# Study guide: antibody mutations against a DUF305 protein

The target is a DUF305 domain-containing protein from unclassified Azospirillum.

Target sequence: MVQGGSMSNSPGSQAMMGSMRKMQQSMMTQPMTGDTDHDFASLMREHHRGAVDMARAELQNGRDPELQKLARKIITGQEKEIGQLGRWLACHLAKPLQS

Starting design, an antibody Fv, with each chain numbered sequentially: VH: EVQLVESGGGLVQPGGSLRLSCAASGFDEDSPYVHWVRQAPGKGLEWVASISLLSGWTYYADSVKGRFTISADTSKNTAYLQMNSLRAEDTAVYYCARTRWFEDSTSLFLLAYWGQGTLVTVSS VL: DIQMTQSPSSLSASVGDRVTITCRASQSINNNFAWYQQKPGKAPKLLIYSASNLYSGVPSRFSGSRSGTDFTLTISSLQPEDFATYYCQQENIYTVTFGQGTKVEIK

Predicted starting complex, target first:
């Protein structure tokens, strides 16, 4: 019973934890510039990638129809926002921190 | 109507480079991924790379990581595969394929639309 | 990575025969599974998605089923145009895997 709930043996839970660790590392390595708009865009894009990866793990390993429908909506919506944030970043230079 | 046309194949020496193009008609939210799938002479299908037209995210087979780069220009409805450091084992017909999402499927990489392929030969 | 074990690798059959092809996934993939048909010199065509759903325009003699990680393609009465190679396909979060193919030949 308790062993059945252990995430060490579940491919879906292992994939979700891997996605979370990857997201955390990716967010932590984004250079913070002090420009709130730039920092929001770069951090939020990396956050969304983690959410998409978790949702994909639900689609691959989950069984609940309601959560799988939600996971697909999360993927579609957040991939669009990832694209929007990326395009914004490509067109805008961060302002340096004032020293 | 979705049509996919590959181009850019040809003969190249080992270590060389080629860029493949896949021209597609239109973009649709339900067709958000473009894929490259290759088939060596007399062999089976092998997935190579994918790109999301929504996010720009890319995915690669281990056999091509670091050598191949998939990209897309959504304003031109065209995907590209840049192939560097080519090897003899990269010789194949390269197909462009496009995902179709269905309401009754959770599959993200369902390959509903295929081009006719372009041949890449890597030979001394 | 998820491996797809497809069998048989080839078979010979006559028009009208019932043909069964199997594919086994090395781990659970839910219904994230498809069957493709490929004729010589042509691109593959999607036949069945979500293990059992017929793609538009595919004849009803084709059917798919799943039992756990075992997936089956059945052609109830083989027609001359069904002589081809058949591939199974799965996806996970980061990769796509095809089976090695099953060639269906005329006897």
């Amino acid at each position: 019973m308790v062993q059945g709930g252990s995430m060490s043996n579940s491919p879906g839970s292992q994939a979700m934890m891997g996605s979370m660790r990857k997201m955390q590392q990716s967010m932590m390595t984004q250079p913070m510039t002090g420009d709130t708009d730039h920092d929001f865009a770069s951090l939020m894009r990396e956050h969304h990638r983690g959410a998409v990866d978790m949702a994909r793990a639900e689609l691959q390993n989950g069984r609940d129809p309601e959560l799988q429908k939600l996971a697909r909506k999360i993927i579609t919506g957040q991939e669009k926002e990832i694209g929007q944030l990326g395009r914004w970043l490509a067109c805008h230079l961060a302002k340096p921190l004032q020293s | 109507e979705v049509q996919l046309v590959e181009s850019g194949g040809g003969l190249v020496q080992p270590g060389g480079s080629l860029r493949l193009s896949c021209a597609a008609s239109g973009f649709d939210e339900d067709s958000p991924y473009v894929h490259w799938v290759r088939q060596a002479p007399g062999k089976g299908l092998e997935w190579v790379a994918s790109i999301s037209l929504l996010s720009g995210w890319t995915y690669y087979a281990d056999s091509v990581k670091g050598r191949f780069t998939i990209s897309a220009d959504t304003s031109k409805n065209t995907a590209y595969l840049q192939m560097n450091s080519l090897r003899a084992e990269d010789t194949a017909v390269y197909y462009c394929a496009r995902t179709r999402w269905f309401e009754d499927s959770t599959s993200l990489f369902l390959l509903a639309y295929w081009g006719q392929g372009t041949l890449v030969t890597v030979s001394s | 990575d998820i491996q797809m074990t497809q069998s048989p690798s080839s078979l010979s059959a006559s028009v009208g025969d019932r043909v069964t092809i199997t594919c086994r996934a090395s781990q659970s993939i839910n219904n994230n599974f498809a069957w493709y048909q490929q004729k010589p010199g042509k691109a593959p065509k999607l036949l069945i998605y979500s293990a059992s759903n017929l793609y538009s325009g595919v004849p009803s003699r084709f059917s798919g089923s799943r039992s756990g990680t075992d997936f089956t393609l059945t052609i109830s009465s083989l027609q001359p145009e069904d002589f081809a190679t058949y591939y199974c396909q799965q996806e996970n979060i980061y990769t796509v895997t095809f089976g090695q193919g099953t060639k269906v030949e005329i006897k």

Structures and outcomes alike are computed, not measured: each effect comes from comparing how a model rates the predicted interfaces.

## Heavy-chain p.Ser55Thr/p.Leu108Tyr with light-chain p.Asn92Lys

Could heavy-chain p.Ser55Thr/p.Leu108Tyr with light-chain p.Asn92Lys weaken the interaction with the target?

Prediction: Yes, it likely weakens it by a wide margin, so the starting design remains the current lead. Heavy-chain Ser55, in CDR-H2, rests against target Glu79 and Ile82. Heavy-chain Leu108, in CDR-H3, covers target Ile75, and light-chain Asn92, in CDR-L3, only grazes target Gln60. The variant has no reliable modelled placement, so its new contacts are unknown. All three replacements are bulkier, which may suit a close-fitting surface poorly, but the step cannot say which one matters.

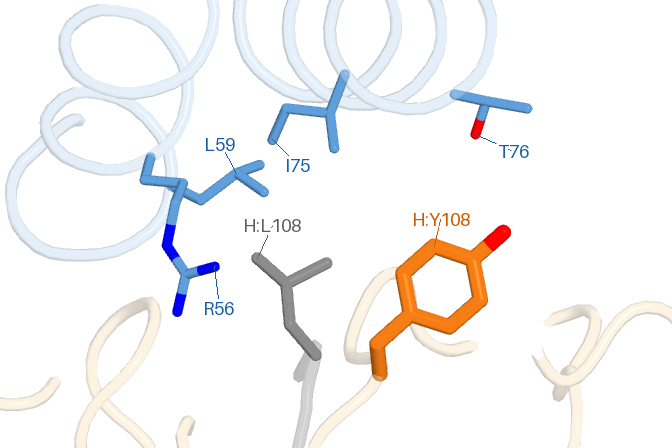
Close-up of heavy-chain p.Leu108Tyr laid onto the earlier design's pose, with target Arg56, Leu59, Ile75 and Thr76 in blue, the old side chain gray and the new one orange. Each close-up shows one of several predicted models, with close polar atoms joined by dashes; a bond that most other predictions lack is treated as absent in the text.

## Heavy-chain p.Leu108Phe/p.Phe109Arg

Is the heavy-chain p.Leu108Phe/p.Phe109Arg variant worse at binding than the current lead?

Prediction: Yes, worse; the lead is unchanged. Both residues sit in CDR-H3. Leu108 lies on target Ile75, one nonpolar side chain against another, while Phe109 has no steady partner on the target. The model gives no trustworthy position for either replacement. Arg109 adds a positive charge near a target surface that already carries several arginines, a possible cost, though Phe108 could equally be responsible.

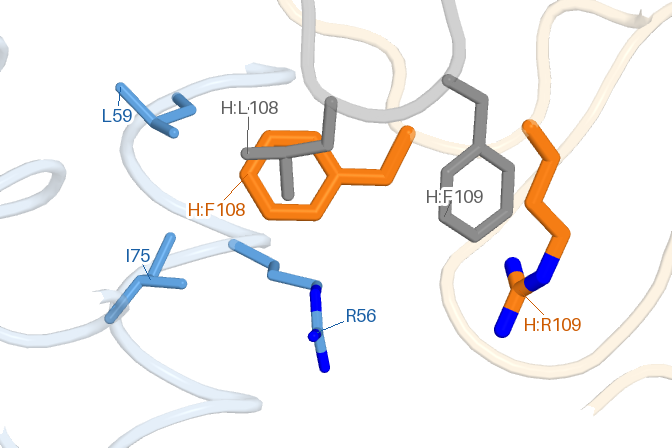
Close-up of heavy-chain p.Leu108Phe/p.Phe109Arg, with target Arg56, Leu59 and Ile75 drawn.

## Heavy-chain p.Trp101Leu

Does heavy-chain p.Trp101Leu do anything to binding at all?

Prediction: Yes, it strengthens it, and Leu101 is carried forward in the new lead. Trp101, in CDR-H3, sits on target Thr76; Leu101 makes only light contact with target Arg72 and Thr76. The gains appear elsewhere. Heavy-chain Leu54 now reaches Thr76, the backbone of heavy-chain Ser105 hydrogen bonds to Arg72, and light-chain Tyr94 hydrogen bonds to target Asp53. In exchange, heavy-chain Trp57 leaves Asp53 and heavy-chain Tyr59 no longer rests on target Arg56. As this mutation is alone, the predicted gain is its own; perhaps the smaller side chain lets its neighbors settle better.

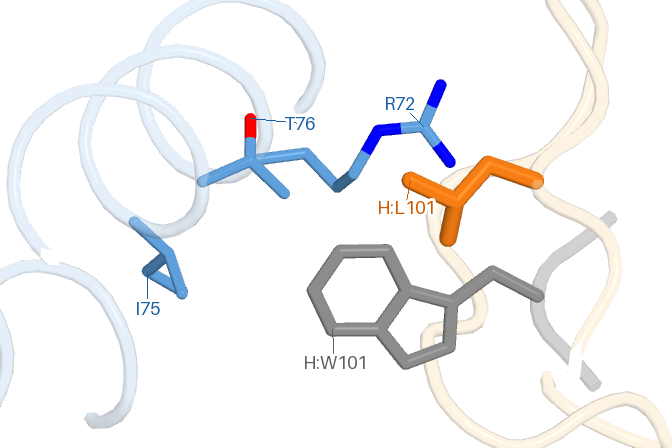
Close-up of heavy-chain p.Trp101Leu, with target Arg72, Ile75 and Thr76 drawn.

## Heavy-chain p.Glu29Leu/p.Ser52Asn/p.Ser55Gly

Does heavy-chain p.Glu29Leu/p.Ser52Asn/p.Ser55Gly undermine what the current lead already does well against the target?

Prediction: Yes, it undermines it severely, and none of the three is kept. In the lead, Glu29 of CDR-H1 forms a salt bridge with target Lys80. In CDR-H2, Ser52 hydrogen bonds to target Glu79 and Ser55 rests on Glu79 and Ile82. No dependable pose emerges for the variant. Leucine cannot replace the negative charge facing Lys80, which may contribute, but the three effects are not separated.

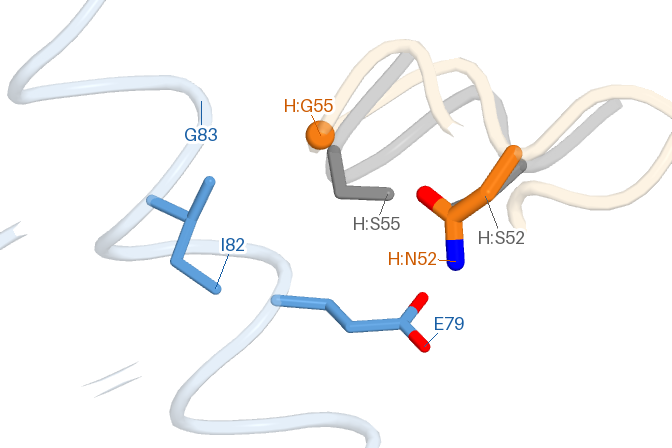
Close-up of heavy-chain p.Ser52Asn/p.Ser55Gly laid onto the earlier design's pose, with target Glu79, Ile82 and Gly83 drawn.

## Heavy-chain p.Trp57Tyr/p.Leu101Phe/p.Phe102Pro

Is the heavy-chain p.Trp57Tyr/p.Leu101Phe/p.Phe102Pro variant worth synthesizing if the goal is tighter binding?

Prediction: No, it probably binds worse, and the lead stands. Trp57, in CDR-H2, covers target Arg49, Val52 and Ile82; Tyr57 keeps only Arg49, which it both touches and hydrogen bonds. In CDR-H3, Phe101 gains fuller contact with target Arg72 and Thr76 than Leu101 had, but Pro102 loses the backbone hydrogen bond that Phe102 made to Arg72. Heavy-chain Tyr33 also leaves Glu79, and heavy-chain Leu108 leaves Arg72. The extra aromatic contact apparently does not repay these losses.

## Heavy-chain p.Leu54Asp/p.Ser55Ala with light-chain p.Asn32Leu

Does heavy-chain p.Leu54Asp/p.Ser55Ala with light-chain p.Asn32Leu improve binding to the target?

Prediction: Yes, and all three mutations enter the new lead. In CDR-H2, Leu54 touches target Thr76, Glu79 and Lys80; Asp54 gives up Thr76 but adds a salt bridge with Lys80. Ala55 keeps the contacts of Ser55 with Glu79 and Ile82. In CDR-L1, Asn32 has no steady partner, whereas Leu32 lies on target Leu59 and Gln60. Heavy-chain Asp30 also pairs with Lys80 as Glu29 lets go, Trp57 reaches Glu79, and the backbone of light-chain Ser28 hydrogen bonds to Gln60. Opposite charge at Lys80 plausibly helps, but the gain belongs to the set.

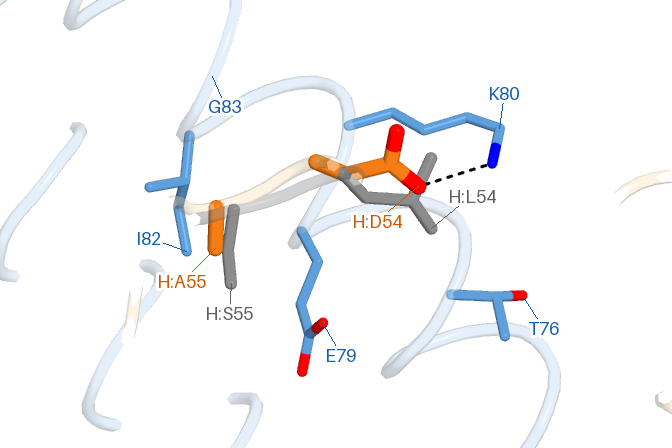
Close-up of heavy-chain p.Leu54Asp/p.Ser55Ala, with target Thr76, Glu79, Lys80, Ile82 and Gly83 drawn.

## Heavy-chain p.Leu101Ser/p.Leu108Ile

Could heavy-chain p.Leu101Ser/p.Leu108Ile weaken the interaction with the target?

Prediction: Yes, it likely weakens it, and both CDR-H3 leucines stay. Leu101 lightly touches target Arg72 and Thr76; the small, polar Ser101 has no steady contact. Ile108 still covers Arg72 and Ile75, just as Leu108 does. On the light chain, Asn30 gains contact with target Gln60 while the backbone of Ile93 loses its hydrogen bond there. Lost nonpolar contact at 101 may matter, but these modest changes do not fully explain the result.

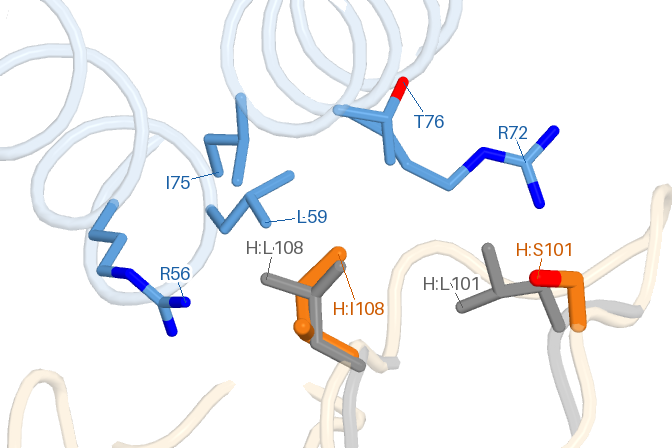
Close-up of heavy-chain p.Leu101Ser/p.Leu108Ile, with target Arg56, Leu59, Arg72, Ile75 and Thr76 drawn.

## Heavy-chain p.Ala55Lys

Is the heavy-chain p.Ala55Lys variant worse at binding than the current lead?

Prediction: Yes, far worse, so Ala55 remains. This CDR-H2 alanine nestles against target Glu79 and Ile82. With lysine there, the model cannot place the binder with confidence. A negative neighbor such as Glu79 might seem to invite a positive charge, yet the mutation is alone here and the predicted loss is large. Lysine's length is the likelier problem: the site probably has little room for it.

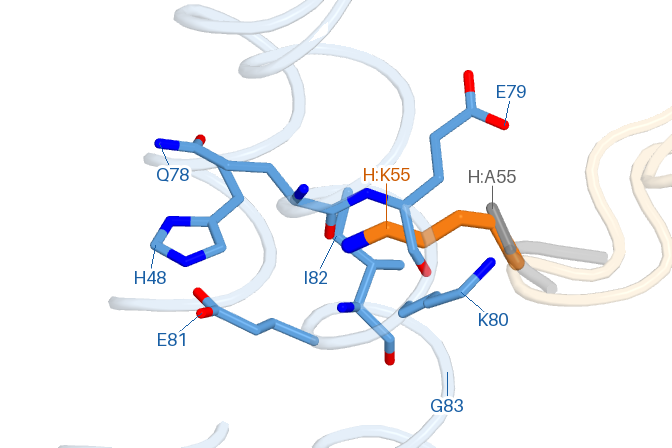
Close-up of heavy-chain p.Ala55Lys laid onto the earlier design's pose, with target His48, Gln78, Glu79, Lys80, Glu81, Ile82 and Gly83 drawn.

## Heavy-chain p.Asp30Glu/p.Leu108Ala with light-chain p.Asn30Thr

Does heavy-chain p.Asp30Glu/p.Leu108Ala with light-chain p.Asn30Thr do anything to binding at all?

Prediction: Yes, it weakens it greatly, and the lead keeps its original residues. Heavy-chain Asp30, in CDR-H1, pairs with target Lys80, and Leu108 covers Arg72 and Ile75. In CDR-L1, the side chain of light-chain Asn30 hydrogen bonds to the backbone of target Leu59, Gln60 and Gly62. The variant's pose is too uncertain to read. Glu30 preserves the charge, so charge alone does not account for the loss; Ala108 offers less nonpolar surface, one possible factor among three.

## Heavy-chain p.Leu101Lys/p.Ser105Thr with light-chain p.Leu32Phe

Does heavy-chain p.Leu101Lys/p.Ser105Thr with light-chain p.Leu32Phe undermine what the current lead already does well against the target?

Prediction: Yes, it undermines it heavily, and nothing is carried forward. In CDR-H3, Leu101 brushes Arg72 and Thr76, and the backbone of Ser105 hydrogen bonds to Arg72. In CDR-L1, Leu32 rests on Leu59 and Gln60. None of these contacts can be traced in the variant, whose placement is unreliable. Lys101 would bring a positive charge toward the positive Arg72, a plausible source of repulsion, though the other two mutations may share the blame.

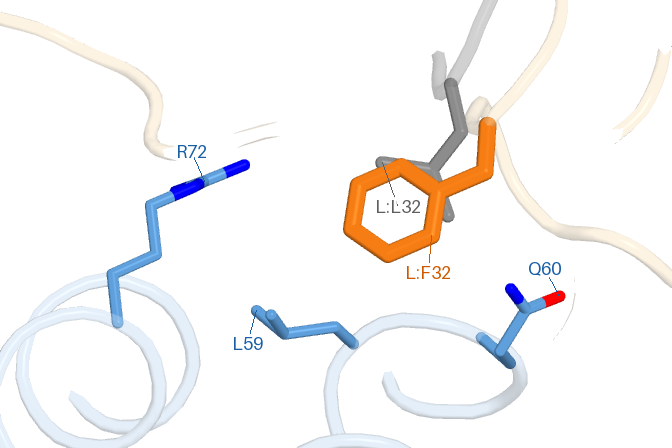
Close-up of light-chain p.Leu32Phe, with target Leu59, Gln60 and Arg72 drawn.

## Heavy-chain p.Asp30Gln/p.Leu101Glu

Is the heavy-chain p.Asp30Gln/p.Leu101Glu variant worth synthesizing if the goal is tighter binding?

Prediction: No, it probably binds far worse, and the lead holds. Gln30, in CDR-H1, is uncharged and loses the salt bridge Asp30 makes with Lys80. Glu101, in CDR-H3, does gain one with Arg72. Around it, however, the backbone hydrogen bonds from heavy-chain Phe102 and Ser105 to Arg72 disappear, and Tyr33 leaves Glu79. The new charge pair seems not to compensate for what is lost.

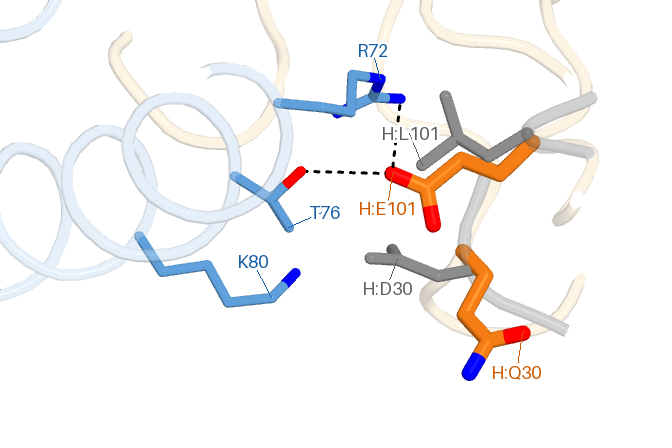
Close-up of heavy-chain p.Asp30Gln/p.Leu101Glu, with target Arg72, Thr76 and Lys80 drawn.

## Heavy-chain p.Ser52Asp/p.Ser105Lys/p.Leu108Phe

Does heavy-chain p.Ser52Asp/p.Ser105Lys/p.Leu108Phe improve binding to the target?

Prediction: No, it makes binding much worse, and the lead is untouched. Ser52, in CDR-H2, hydrogen bonds to Glu79; in CDR-H3, the backbone of Ser105 hydrogen bonds to Arg72, and Leu108 covers Arg72 and Ile75. The model finds no secure pose for the variant. Asp52 would face Glu79, and Lys105 would approach Arg72, so like charges may repel at both places. Phe108 could add its own cost.

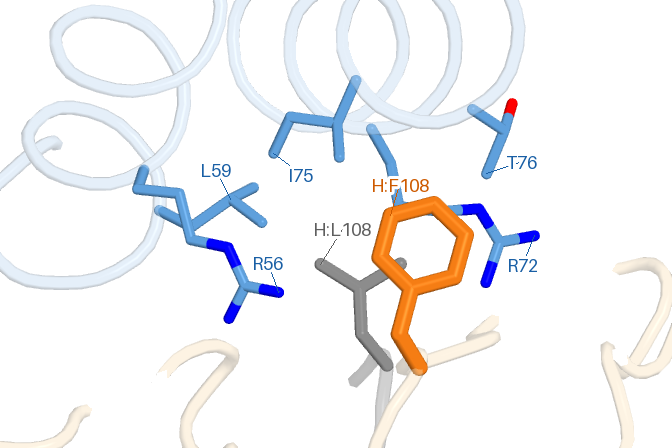
Close-up of heavy-chain p.Leu108Phe laid onto the earlier design's pose, with target Arg56, Leu59, Arg72, Ile75 and Thr76 drawn.

## Heavy-chain p.Ser107Glu/p.Leu108Tyr with light-chain p.Asn92Trp

Could heavy-chain p.Ser107Glu/p.Leu108Tyr with light-chain p.Asn92Trp weaken the interaction with the target?

Prediction: Yes, it likely weakens it strongly, and all three original residues stay. In CDR-H3, the backbone of Ser107 hydrogen bonds to Arg72 beside Leu108, which covers Arg72 and Ile75. In CDR-L3, Asn92 meets Gln60 only lightly. The variant's contacts cannot be read with confidence. Glu107 has the charge to attract Arg72, yet the set still fails to help; the added bulk at all three positions may be a burden.

## Heavy-chain p.Ser52Gly/p.Asp54Ile/p.Glu103Asp

Is the heavy-chain p.Ser52Gly/p.Asp54Ile/p.Glu103Asp variant worse at binding than the current lead?

Prediction: Yes, worse, and the lead continues unchanged. The whole modelled pose shifts. In CDR-H2, Gly52 has no side chain to keep the hydrogen bond with Glu79, and Ile54 trades the Lys80 salt bridge for contact with target Arg45 and Ile82. In CDR-H3, Glu103 only skims Arg72, while Asp103 pairs with Lys80. Glu29 gains a salt bridge with target Arg87, and Tyr33 touches and hydrogen bonds Arg49, but Asp30 loses Lys80 and Ala55 loses Glu79 and Ile82. The rearranged polar network is apparently a poorer one.

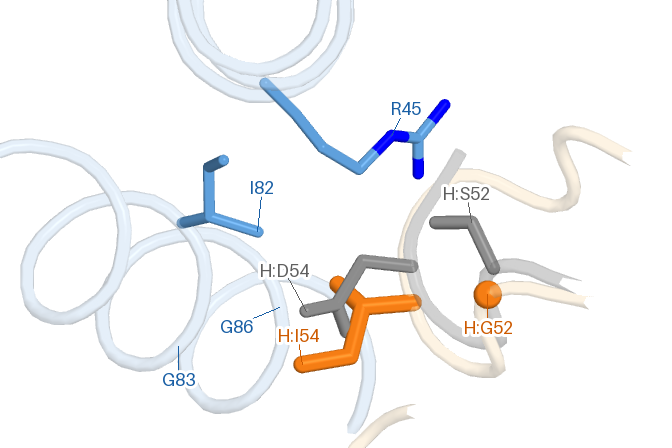
Close-up of heavy-chain p.Ser52Gly/p.Asp54Ile with the old binder laid onto the new pose, and target Arg45, Ile82, Gly83 and Gly86 drawn.

## Heavy-chain p.Trp57Glu with light-chain p.Asn92Gly

Does heavy-chain p.Trp57Glu with light-chain p.Asn92Gly do anything to binding at all?

Prediction: Yes, it strengthens it, and both mutations join the new lead. In CDR-H2, Trp57 spreads over Arg49, Val52, Glu79 and Ile82; Glu57 exchanges that for a salt bridge with Arg49. In CDR-L3, Gly92 touches Gln60 as lightly as Asn92 did. Light-chain backbone hydrogen bonds to Gln60 rearrange: Glu91 gains one, while Ser28 and Ile93 lose theirs. Opposite charges at Glu57 and Arg49 offer a sensible reason, though Gly92's share is unresolved.

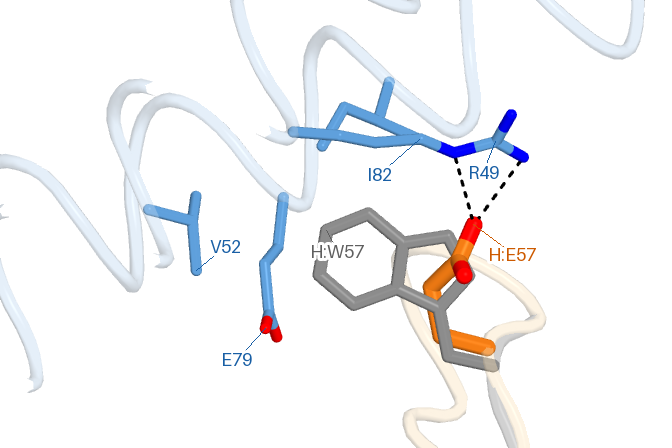
Close-up of heavy-chain p.Trp57Glu, with target Arg49, Val52, Glu79 and Ile82 drawn.

## Heavy-chain p.Ala55Ser/p.Phe109Trp

Does heavy-chain p.Ala55Ser/p.Phe109Trp undermine what the current lead already does well against the target?

Prediction: No, it keeps pace; with no clear gain, neither mutation is carried forward. Ser55, in CDR-H2, holds the same contacts with Glu79 and Ile82 as Ala55, and Trp109, in CDR-H3, grazes Arg56 just as Phe109 does. The Asp54 salt bridge with Lys80 drops out, and a light-chain backbone hydrogen bond to Gln60 passes from Glu91 to Ile93. Alanine and serine are both small, which may be why the site tolerates either.

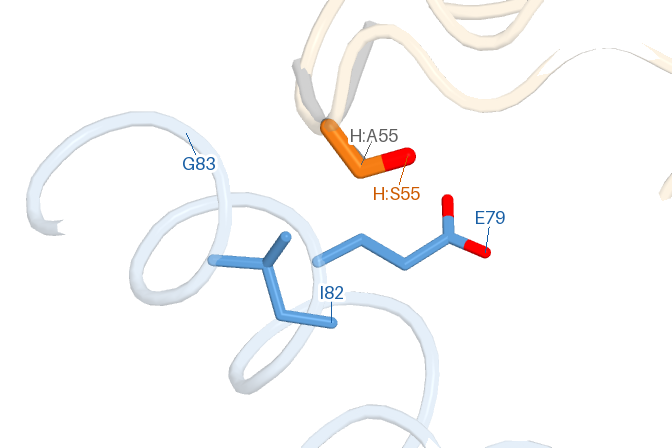
Close-up of heavy-chain p.Ala55Ser, with target Glu79, Ile82 and Gly83 drawn.

## Heavy-chain p.Ser52Asn with light-chain p.Ile93Trp

Is the heavy-chain p.Ser52Asn with light-chain p.Ile93Trp variant worth synthesizing if the goal is tighter binding?

Prediction: No, it probably binds worse, and the lead remains. Asn52, in CDR-H2, keeps the hydrogen bond to Glu79. In CDR-L3, Ile93 sits on Arg56 and Gln60; Trp93 spreads over target Ala15, Asp53, Arg56, Ala57 and Gln60, and its backbone hydrogen bonds to Arg56. Meanwhile, heavy-chain Tyr33 and Asp54 both lose contact with Glu79. The larger aromatic residue may gain its surface at the heavy chain's expense.

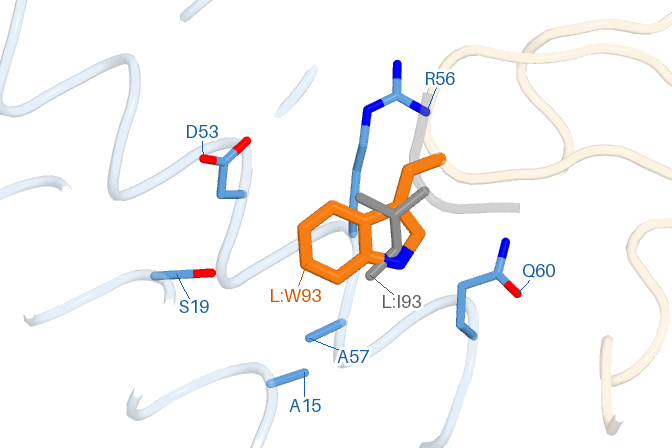
Close-up of light-chain p.Ile93Trp, with target Ala15, Ser19, Asp53, Arg56, Ala57 and Gln60 drawn.

## Heavy-chain p.Asp30Asn with light-chain p.Leu32Asp

Does heavy-chain p.Asp30Asn with light-chain p.Leu32Asp improve binding to the target?

Prediction: No, it makes binding worse, and the lead is kept. Asn30, in CDR-H1, lacks the charge of Asp30 and loses the salt bridge with Lys80. In CDR-L1, Leu32 rests on Leu59 and Gln60, while Asp32 only brushes Leu59. Light-chain Asn30 also loses its side-chain hydrogen bond to the backbone of Gln60, and Glu91 loses its backbone bond to the same residue. A charged side chain is probably a poor match for nonpolar Leu59.

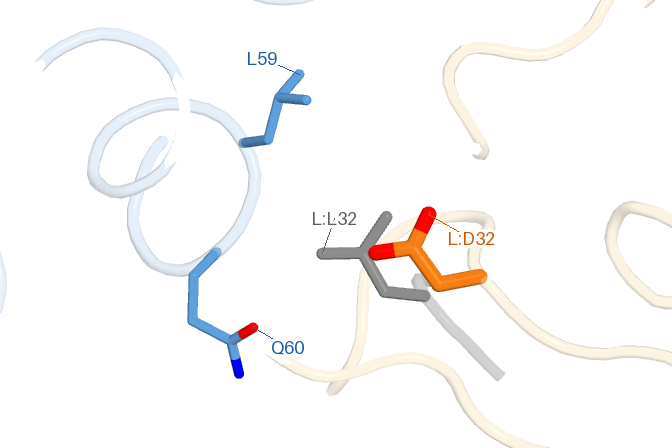
Close-up of light-chain p.Leu32Asp, with target Leu59 and Gln60 drawn.

## The final design

The overall best is the lead that gained heavy-chain Glu57 and light-chain Gly92. It also carries heavy-chain Asp54, Ala55 and Leu101 and light-chain Leu32. It is predicted to bind far better than the starting design, with moderate confidence in its modelled interface.

Final design: VH: EVQLVESGGGLVQPGGSLRLSCAASGFDEDSPYVHWVRQAPGKGLEWVASISLDAGETYYADSVKGRFTISADTSKNTAYLQMNSLRAEDTAVYYCARTRLFEDSTSLFLLAYWGQGTLVTVSS VL: DIQMTQSPSSLSASVGDRVTITCRASQSINNLFAWYQQKPGKAPKLLIYSASNLYSGVPSRFSGSRSGTDFTLTISSLQPEDFATYYCQQEGIYTVTFGQGTKVEIK

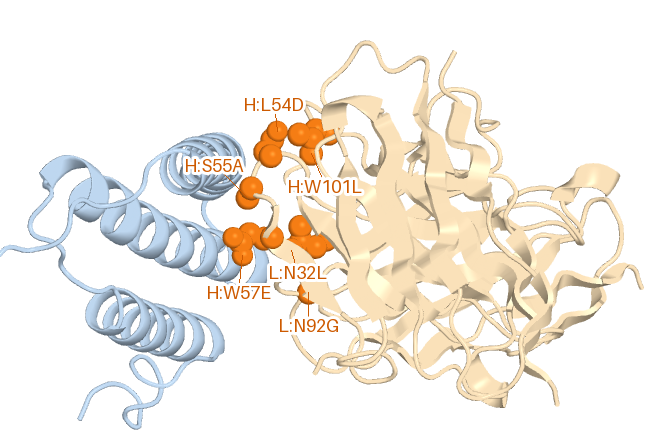
The whole final complex, with the target pale blue, the binder pale orange and the side chains that differ from the start shown as orange spheres.

## What this target wants from a binder

The predictions favor negative charge where the heavy chain meets the target's basic residues: Asp30 and Asp54 at Lys80, and Glu57 at Arg49. Placement matters, since Glu101 pairs with Arg72 in a variant that fares far worse. Ser52 is best left alone; its replacements all came in losing sets, even when the hydrogen bond to Glu79 survived.

At heavy-chain 55, the predictions favor a small side chain, alanine or serine. Lysine there is the clearest thing to avoid, because it was tested alone. In CDR-H3, leucine is favored at 101, where its gain over tryptophan was also isolated. Leucine at 108 looks worth keeping against Arg72 and Ile75, though every replacement there came with other mutations. The backbone hydrogen bonds from 102, 105 and 107 to Arg72 argue for caution throughout this loop.

On the light chain, the predictions favor leucine at 32 against Leu59 and Gln60, asparagine at 30 for the target's backbone, and isoleucine at 93 rather than a broad tryptophan. Glycine at 92 is compatible with the best design. These light-chain lessons are tentative, since each rests on mutations made in combination.